Designing a small binder for a Sphingobacterium ATP-binding cassette domain

The target was an ATP-binding cassette domain-containing protein from an unclassified Sphingobacterium, and the sequence used may be just one domain of it.

Target sequence: MLQNLNLSLKAGEPTAIIGPSGKGKTTLIRLLLALLKAEKGQIRLLDKDGERELTTSHRINLAYIPQGNSLFSGTIRENLLLHVKEEGAMDMQKALWLACAEFVFDLPDGIDTVVGESGIGLSEGQAQRVAIARALMHDGDIWLFDEVTSALDKTTSDTLIHRLLEHGKHKICLFVTHDVHLAEKCQQRIYLD

The site centred on a leucine-rich helical stretch of the target, roughly G24 to A38, flanked by loops and strands. The binder was a 63-residue protein with a four-stranded sheet and a helix.

Starting binder: MSEPEFVFEAEDGDYRFRVVITGREAELRIFRIATNEVVFELTLPLSDEGVEEAIANLREMSQ

At the outset, the binder's F8, F17 and L44 rested on the target's helical leucines, while its fourth strand paired with the backbone of target L5 and L7. All structures and outcomes here come from prediction rather than measurement, and real binding may differ. Each variant was built on the best design so far, the incumbent, and compared with it.

The binder bearing F40I/E41Q was predicted to perform like the starting design, which remained the incumbent. Both changes lay in the fourth strand. Isoleucine kept the phenylalanine's contacts with target I190 and L192 but no longer reached L7 or I17. Glutamine preserved the backbone pairing and added a hydrogen bond to target N6. Either both changes mattered little or they cancelled.

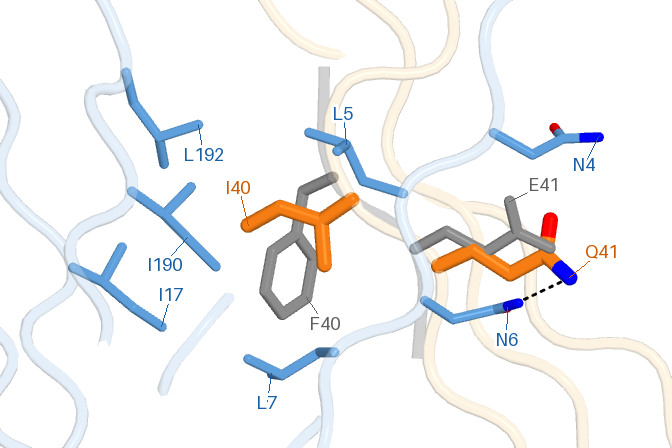
F40I/E41Q near target L5, N6, L7, I190 and L192, with old side chains gray, new ones orange and target residues blue. The close-ups each come from a single predicted structure, whose polar contacts are dashed; only those that persist from model to model count as bonds in the text.

With L44V further along that strand, predicted affinity held, and the incumbent stayed. The shorter side chain left target L35 and L36 for E39, while binder L46 picked up target A38. A smaller hydrophobic residue was evidently tolerated here.

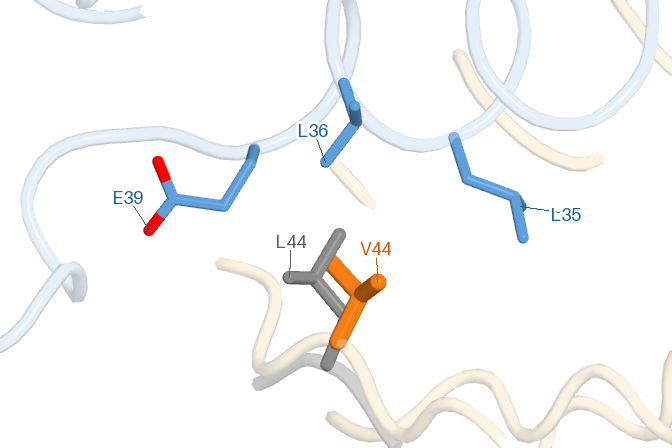
L44V with target L35, L36 and E39.

D12Y/M61K appeared to impair modelled binding severely. In the first strand, D12 had hydrogen-bonded to target T27 and the backbone of G24, and in the helix, M61 had lain against target R30 and L31. The variant could not be placed on the target with confidence, so its contacts are unknown. Losing a compact hydrogen-bond acceptor could have been costly, as could bringing a lysine up to an arginine.

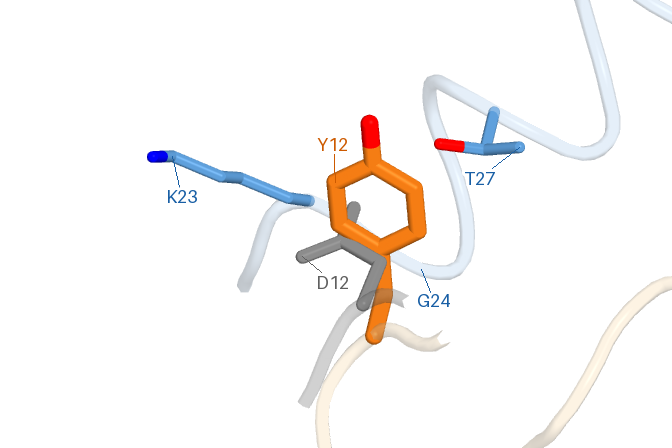
D12Y with target K23, G24 and T27.

The binder bearing E41Q/E53N outperformed the incumbent in the prediction and replaced it. In the helix, E53 had simply leaned on target A38, whereas asparagine also hydrogen-bonded to its backbone. Q41 engaged target N4 and kept its pairing with L7. Binder S47 gained a hydrogen bond to target E39, though binder Y15 lost one to D193. An amide suits exposed backbone, and shedding negative charge near target E39 may have helped, but neither change was tested alone.

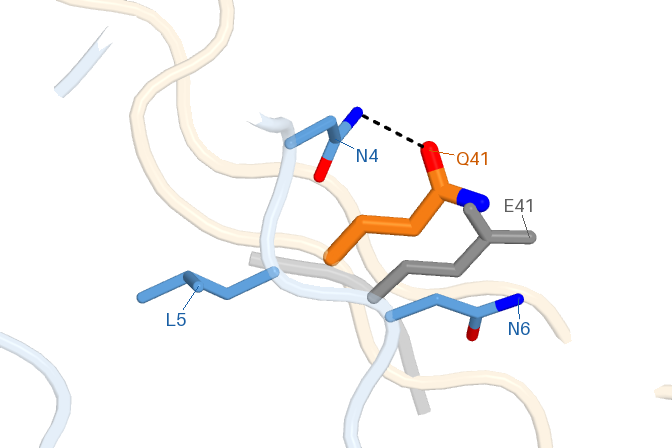
E41Q with target N4, L5 and N6.

When V38I/L44E went into the fourth strand, predicted affinity fell. Position 38 was peripheral with either side chain, grazing target N4 before and L2 after. L44 had been nestled among target L9, L35 and L36, and glutamate only brushed L9. A charge in that greasy patch was the likelier culprit.

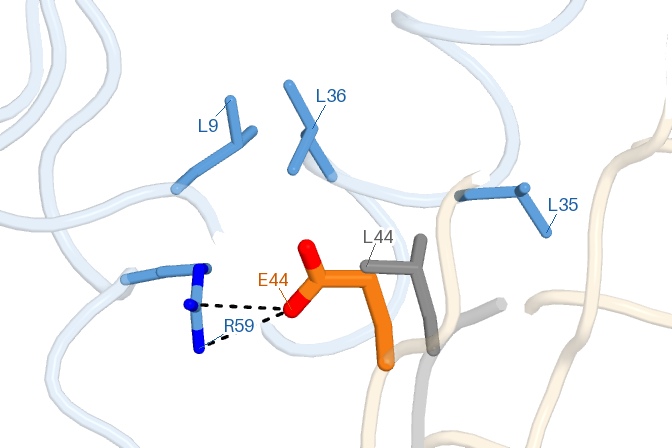
L44E with target L9, L35 and L36.

N53V/A54M, both in the helix, appeared to weaken predicted binding sharply. Valine still touched target A38 but could not hydrogen-bond to its backbone. Methionine pressed on target L35 and A38, which alanine had hardly reached. The lost bond, crowding between the helices, or both could account for the result.

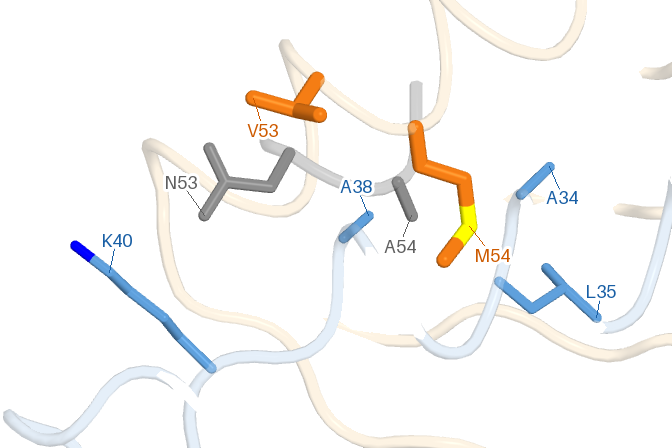
N53V/A54M with target A34, L35 and A38.

The binder bearing P45R was predicted to outperform the incumbent and took its place. Proline, at the end of the fourth strand, had only skimmed target E39. Arginine paired backbone to backbone with target R44, lay against R44 and L46, and formed a salt bridge with E51. Binder T43 now paired with target L46 as well, and binder E25 packed against that leucine. Proline has no backbone NH to donate, so replacing it probably freed this edge to join the target's strand. The pose shifted, with binder L44 leaving target L35 and binder F40 leaving I17.

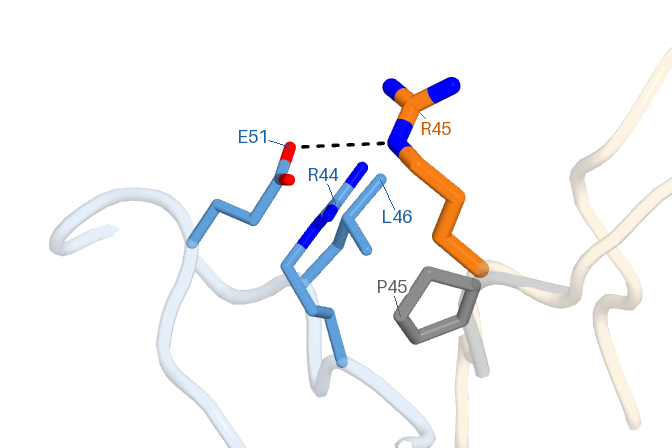
P45R with target R44, L46 and E51, the old binder superimposed on the new pose.

With G50K in the binder's helix, computed affinity dropped steeply. Glycine had sat close to target A38 and E39 while scarcely touching them, and lysine made only glancing contact with L36, K37 and A38. Binder R45 lost its salt bridge to target E51, and binder L44 returned to target L35 and L36. The long side chain seems to have nudged the binder out of its new position.

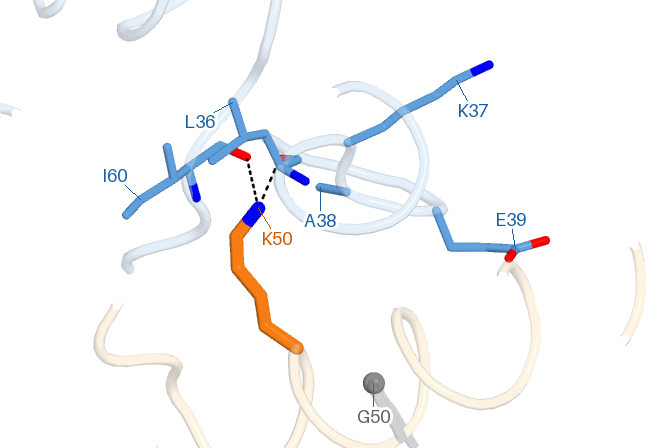
G50K with target L36, K37, A38 and E39.

S47L, in the loop after the fourth strand, appeared to impair predicted binding badly. Serine had hydrogen-bonded to target E39 through both side chain and backbone. Leucine traded those bonds for packing on target I43, and the pairing of binder T43 with target L46 disappeared. The serine may have been holding the neighbouring strand in place.

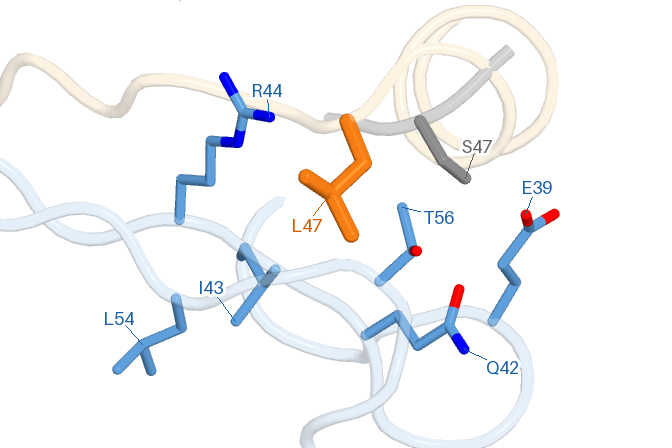
S47L with target E39, Q42 and I43.

The binder bearing Q41L performed like the incumbent in the model and was not kept. Leucine retained the backbone pairing with target L5 and L7 and added packing on L5 and N6. This position seemed to work mainly through its backbone, which hints that E53N supplied more of the earlier gain.

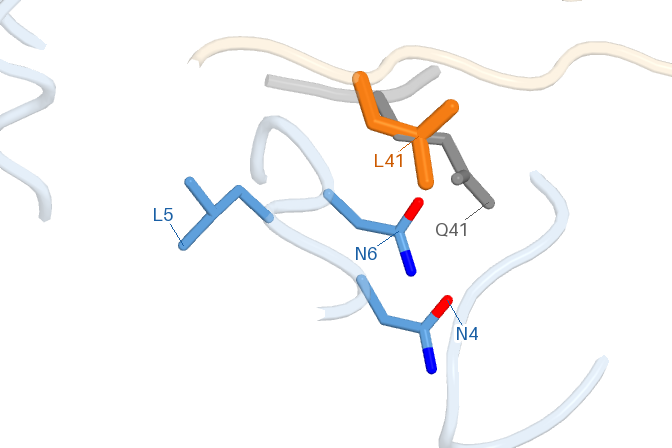
Q41L with target N4, L5 and N6.

When G50V was put into the helix, predicted affinity fell. Valine packed on target A38, G41 and I43, far more than glycine had, but binder S47 lost its hydrogen bonds to target E39. Since both a charged and a hydrophobic replacement had done harm, the likely problem was lack of room.

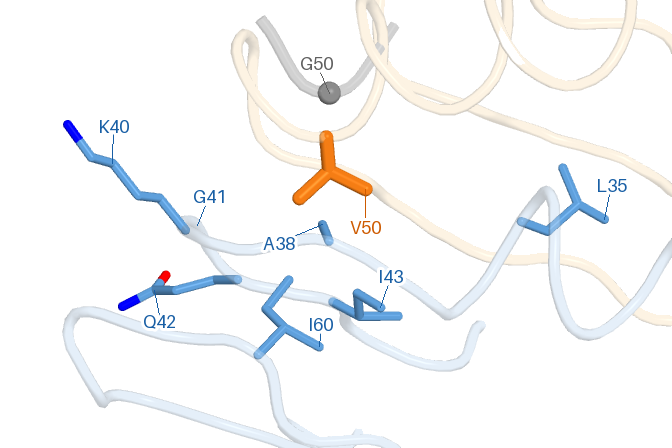
G50V with target A38, G41 and I43.

S47Y appeared to cut modelled binding drastically. Tyrosine kept the backbone hydrogen bond to target E39, packed on E39, Q42 and R44, and hydrogen-bonded to Q42 and R44. However, serine's side-chain bond to E39 was gone, and binder L44 and L46 both came off target I43. The ring may have won its own contacts by displacing its neighbours.

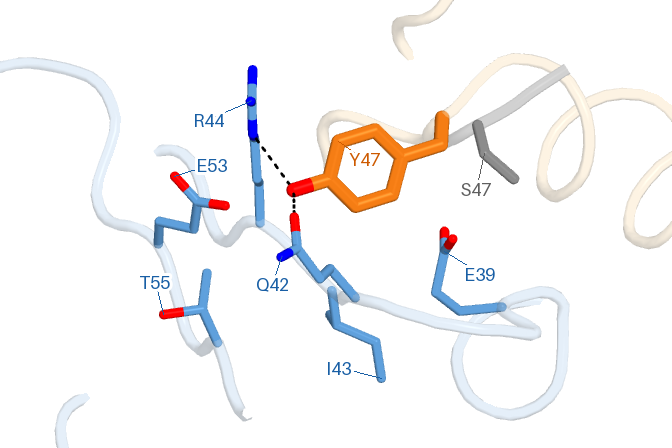
S47Y with target E39, Q42, I43 and R44.

The binder bearing A26F/L44D was predicted to fall far short of the incumbent. In the third strand, phenylalanine reached target L35, which alanine had only grazed. Binder L44 had by now settled on target I43 and L45, and aspartate found no stable partner. The pairing of binder T43 with target L46 was lost too. The result echoed the earlier variant with glutamate at 44, although the added bulk at 26 may have contributed.

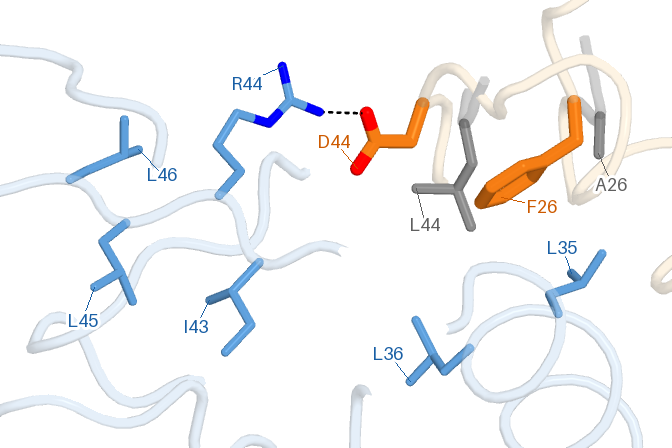
A26F/L44D with target L35, I43, L45 and L46.

With L44W/S47N, computed affinity fell a long way. Tryptophan lay on target L35 instead of I43 and L45, and asparagine bonded to the backbone of target K40 instead of to E39. Each change preserved the broad character of the old residue but added size and switched partners. Either could have been responsible.

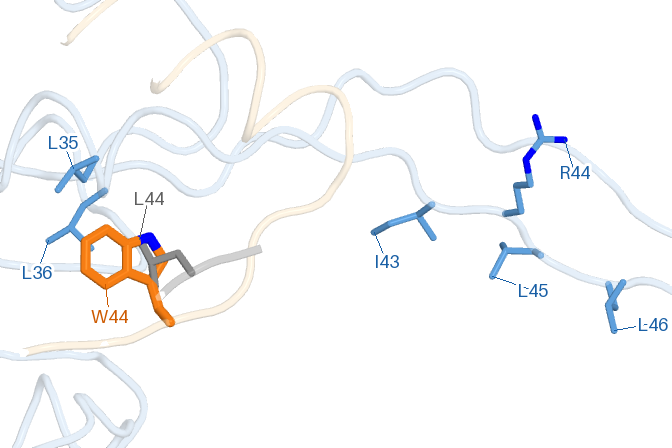
L44W with target L35, I43 and L45.

S47R appeared to be very damaging to predicted binding. Arginine might have complemented target E39, but it lay against Q42 and gave up serine's hydrogen bonds. Binder T43 came away from target L46, and binder R24 ended up near the like charge of target R44. Hydrophobic, aromatic and basic replacements had all fared poorly, suggesting that this loop needed serine's small size and its hydroxyl.

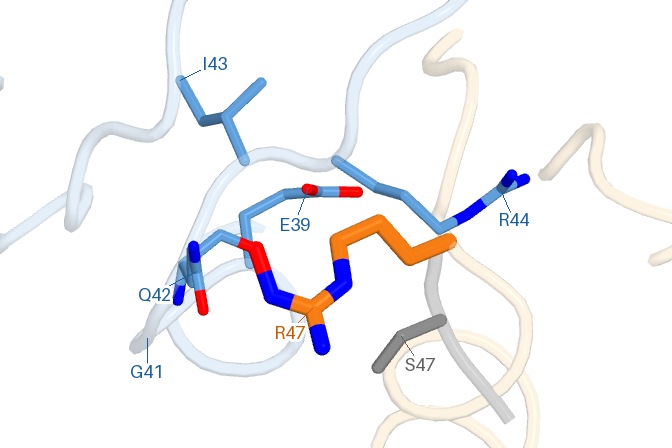
S47R with target E39, Q42 and R44.

The binder bearing I30M outperformed the incumbent in the prediction and succeeded it. In the third strand, isoleucine had touched target L28, whereas the longer, unbranched methionine reached L192. Binder Q41 gained packing and a hydrogen bond with target N6, and binder L42 took over the contact with target L45 from binder L44. A flexible hydrophobic side chain may have let the sheet settle more comfortably.

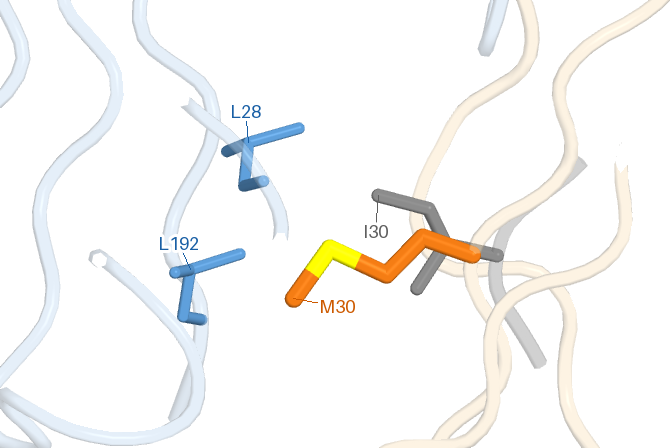
I30M with target L28 and L192.

When R32F went into the same strand, predicted affinity declined. Arginine had been at the margin, just reaching target Y191 and D193, and phenylalanine merely grazed D193. Binder L42 lost target L9, while binder L44 regained target L45. These small shifts do not clearly explain the result, though a positive charge may have been useful near the acidic D193.

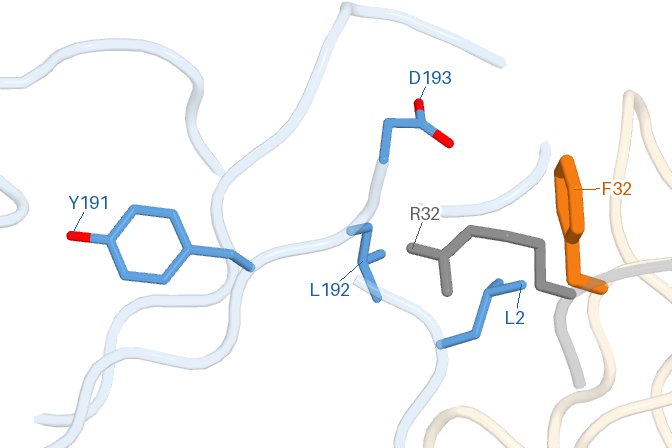
R32F with target Y191 and D193.

N57L, in the helix, appeared to impair modelled binding heavily. Leucine still packed on target A34 but could not make asparagine's hydrogen bond to its backbone. Binder Q41 also lost its bond to target N6, and binder L42 slipped off target L45. As a lone change, this was good evidence that the amide helped to fix the binder's helix against the target's.

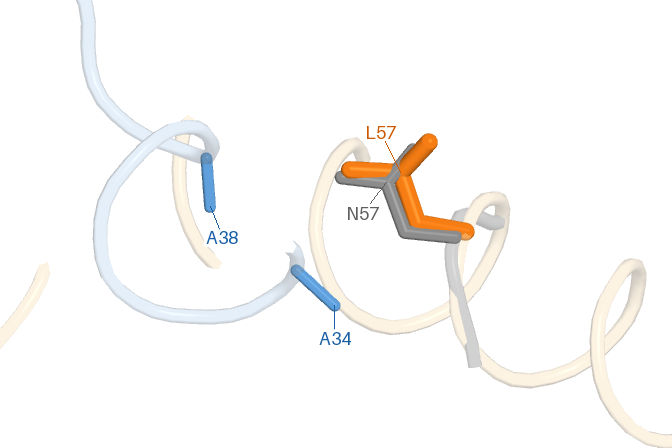
N57L with target A34 and A38.

The best design overall carried I30M/E41Q/P45R/E53N. It was predicted to bind far better than the starting design, with a confidently modelled interface.

Final binder: MSEPEFVFEAEDGDYRFRVVITGREAELRMFRIATNEVVFQLTLRLSDEGVENAIANLREMSQ

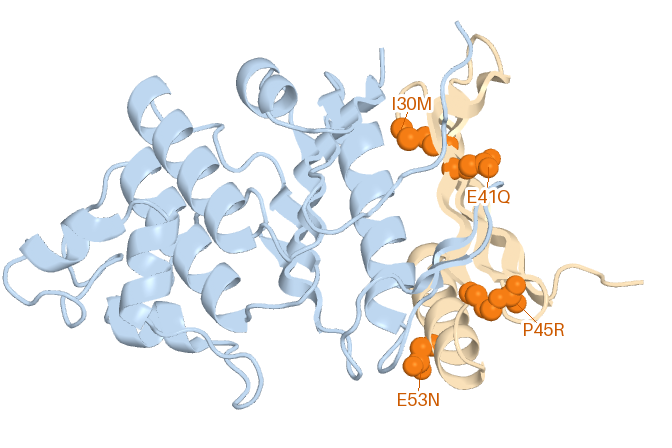
The whole final complex, with the target pale blue, the binder pale orange and side chains that differ from the start as orange spheres.

For this target, the predictions favored a binder whose fourth strand paired with the target in two places, through position 41 with L5 and L7, and through positions 43 and 45 with L46 and R44. Position 41 accepted glutamine or leucine, while position 45 did better with arginine, which reached target E51, than with proline. Hydrophobic side chains filled the space between: binder F8, F17, L28 and M61 around target L31, binder Y15 and M30 on target L192, and binder F40, L42 and L44 across target L7, L9, I43 and L45. Position 44 seemed best kept aliphatic and modest in size.

Around that core, the predictions favored compact polar residues, with binder D12 bonding to target T27, S47 to E39, and N53 and N57 to the backbone of A38 and A34. They also favored keeping glycine at binder position 50 and arginine at 32. The things to avoid were acidic residues at 44, bulk at 47 or 50, and trading a well-placed hydrogen bond for extra hydrophobic contact.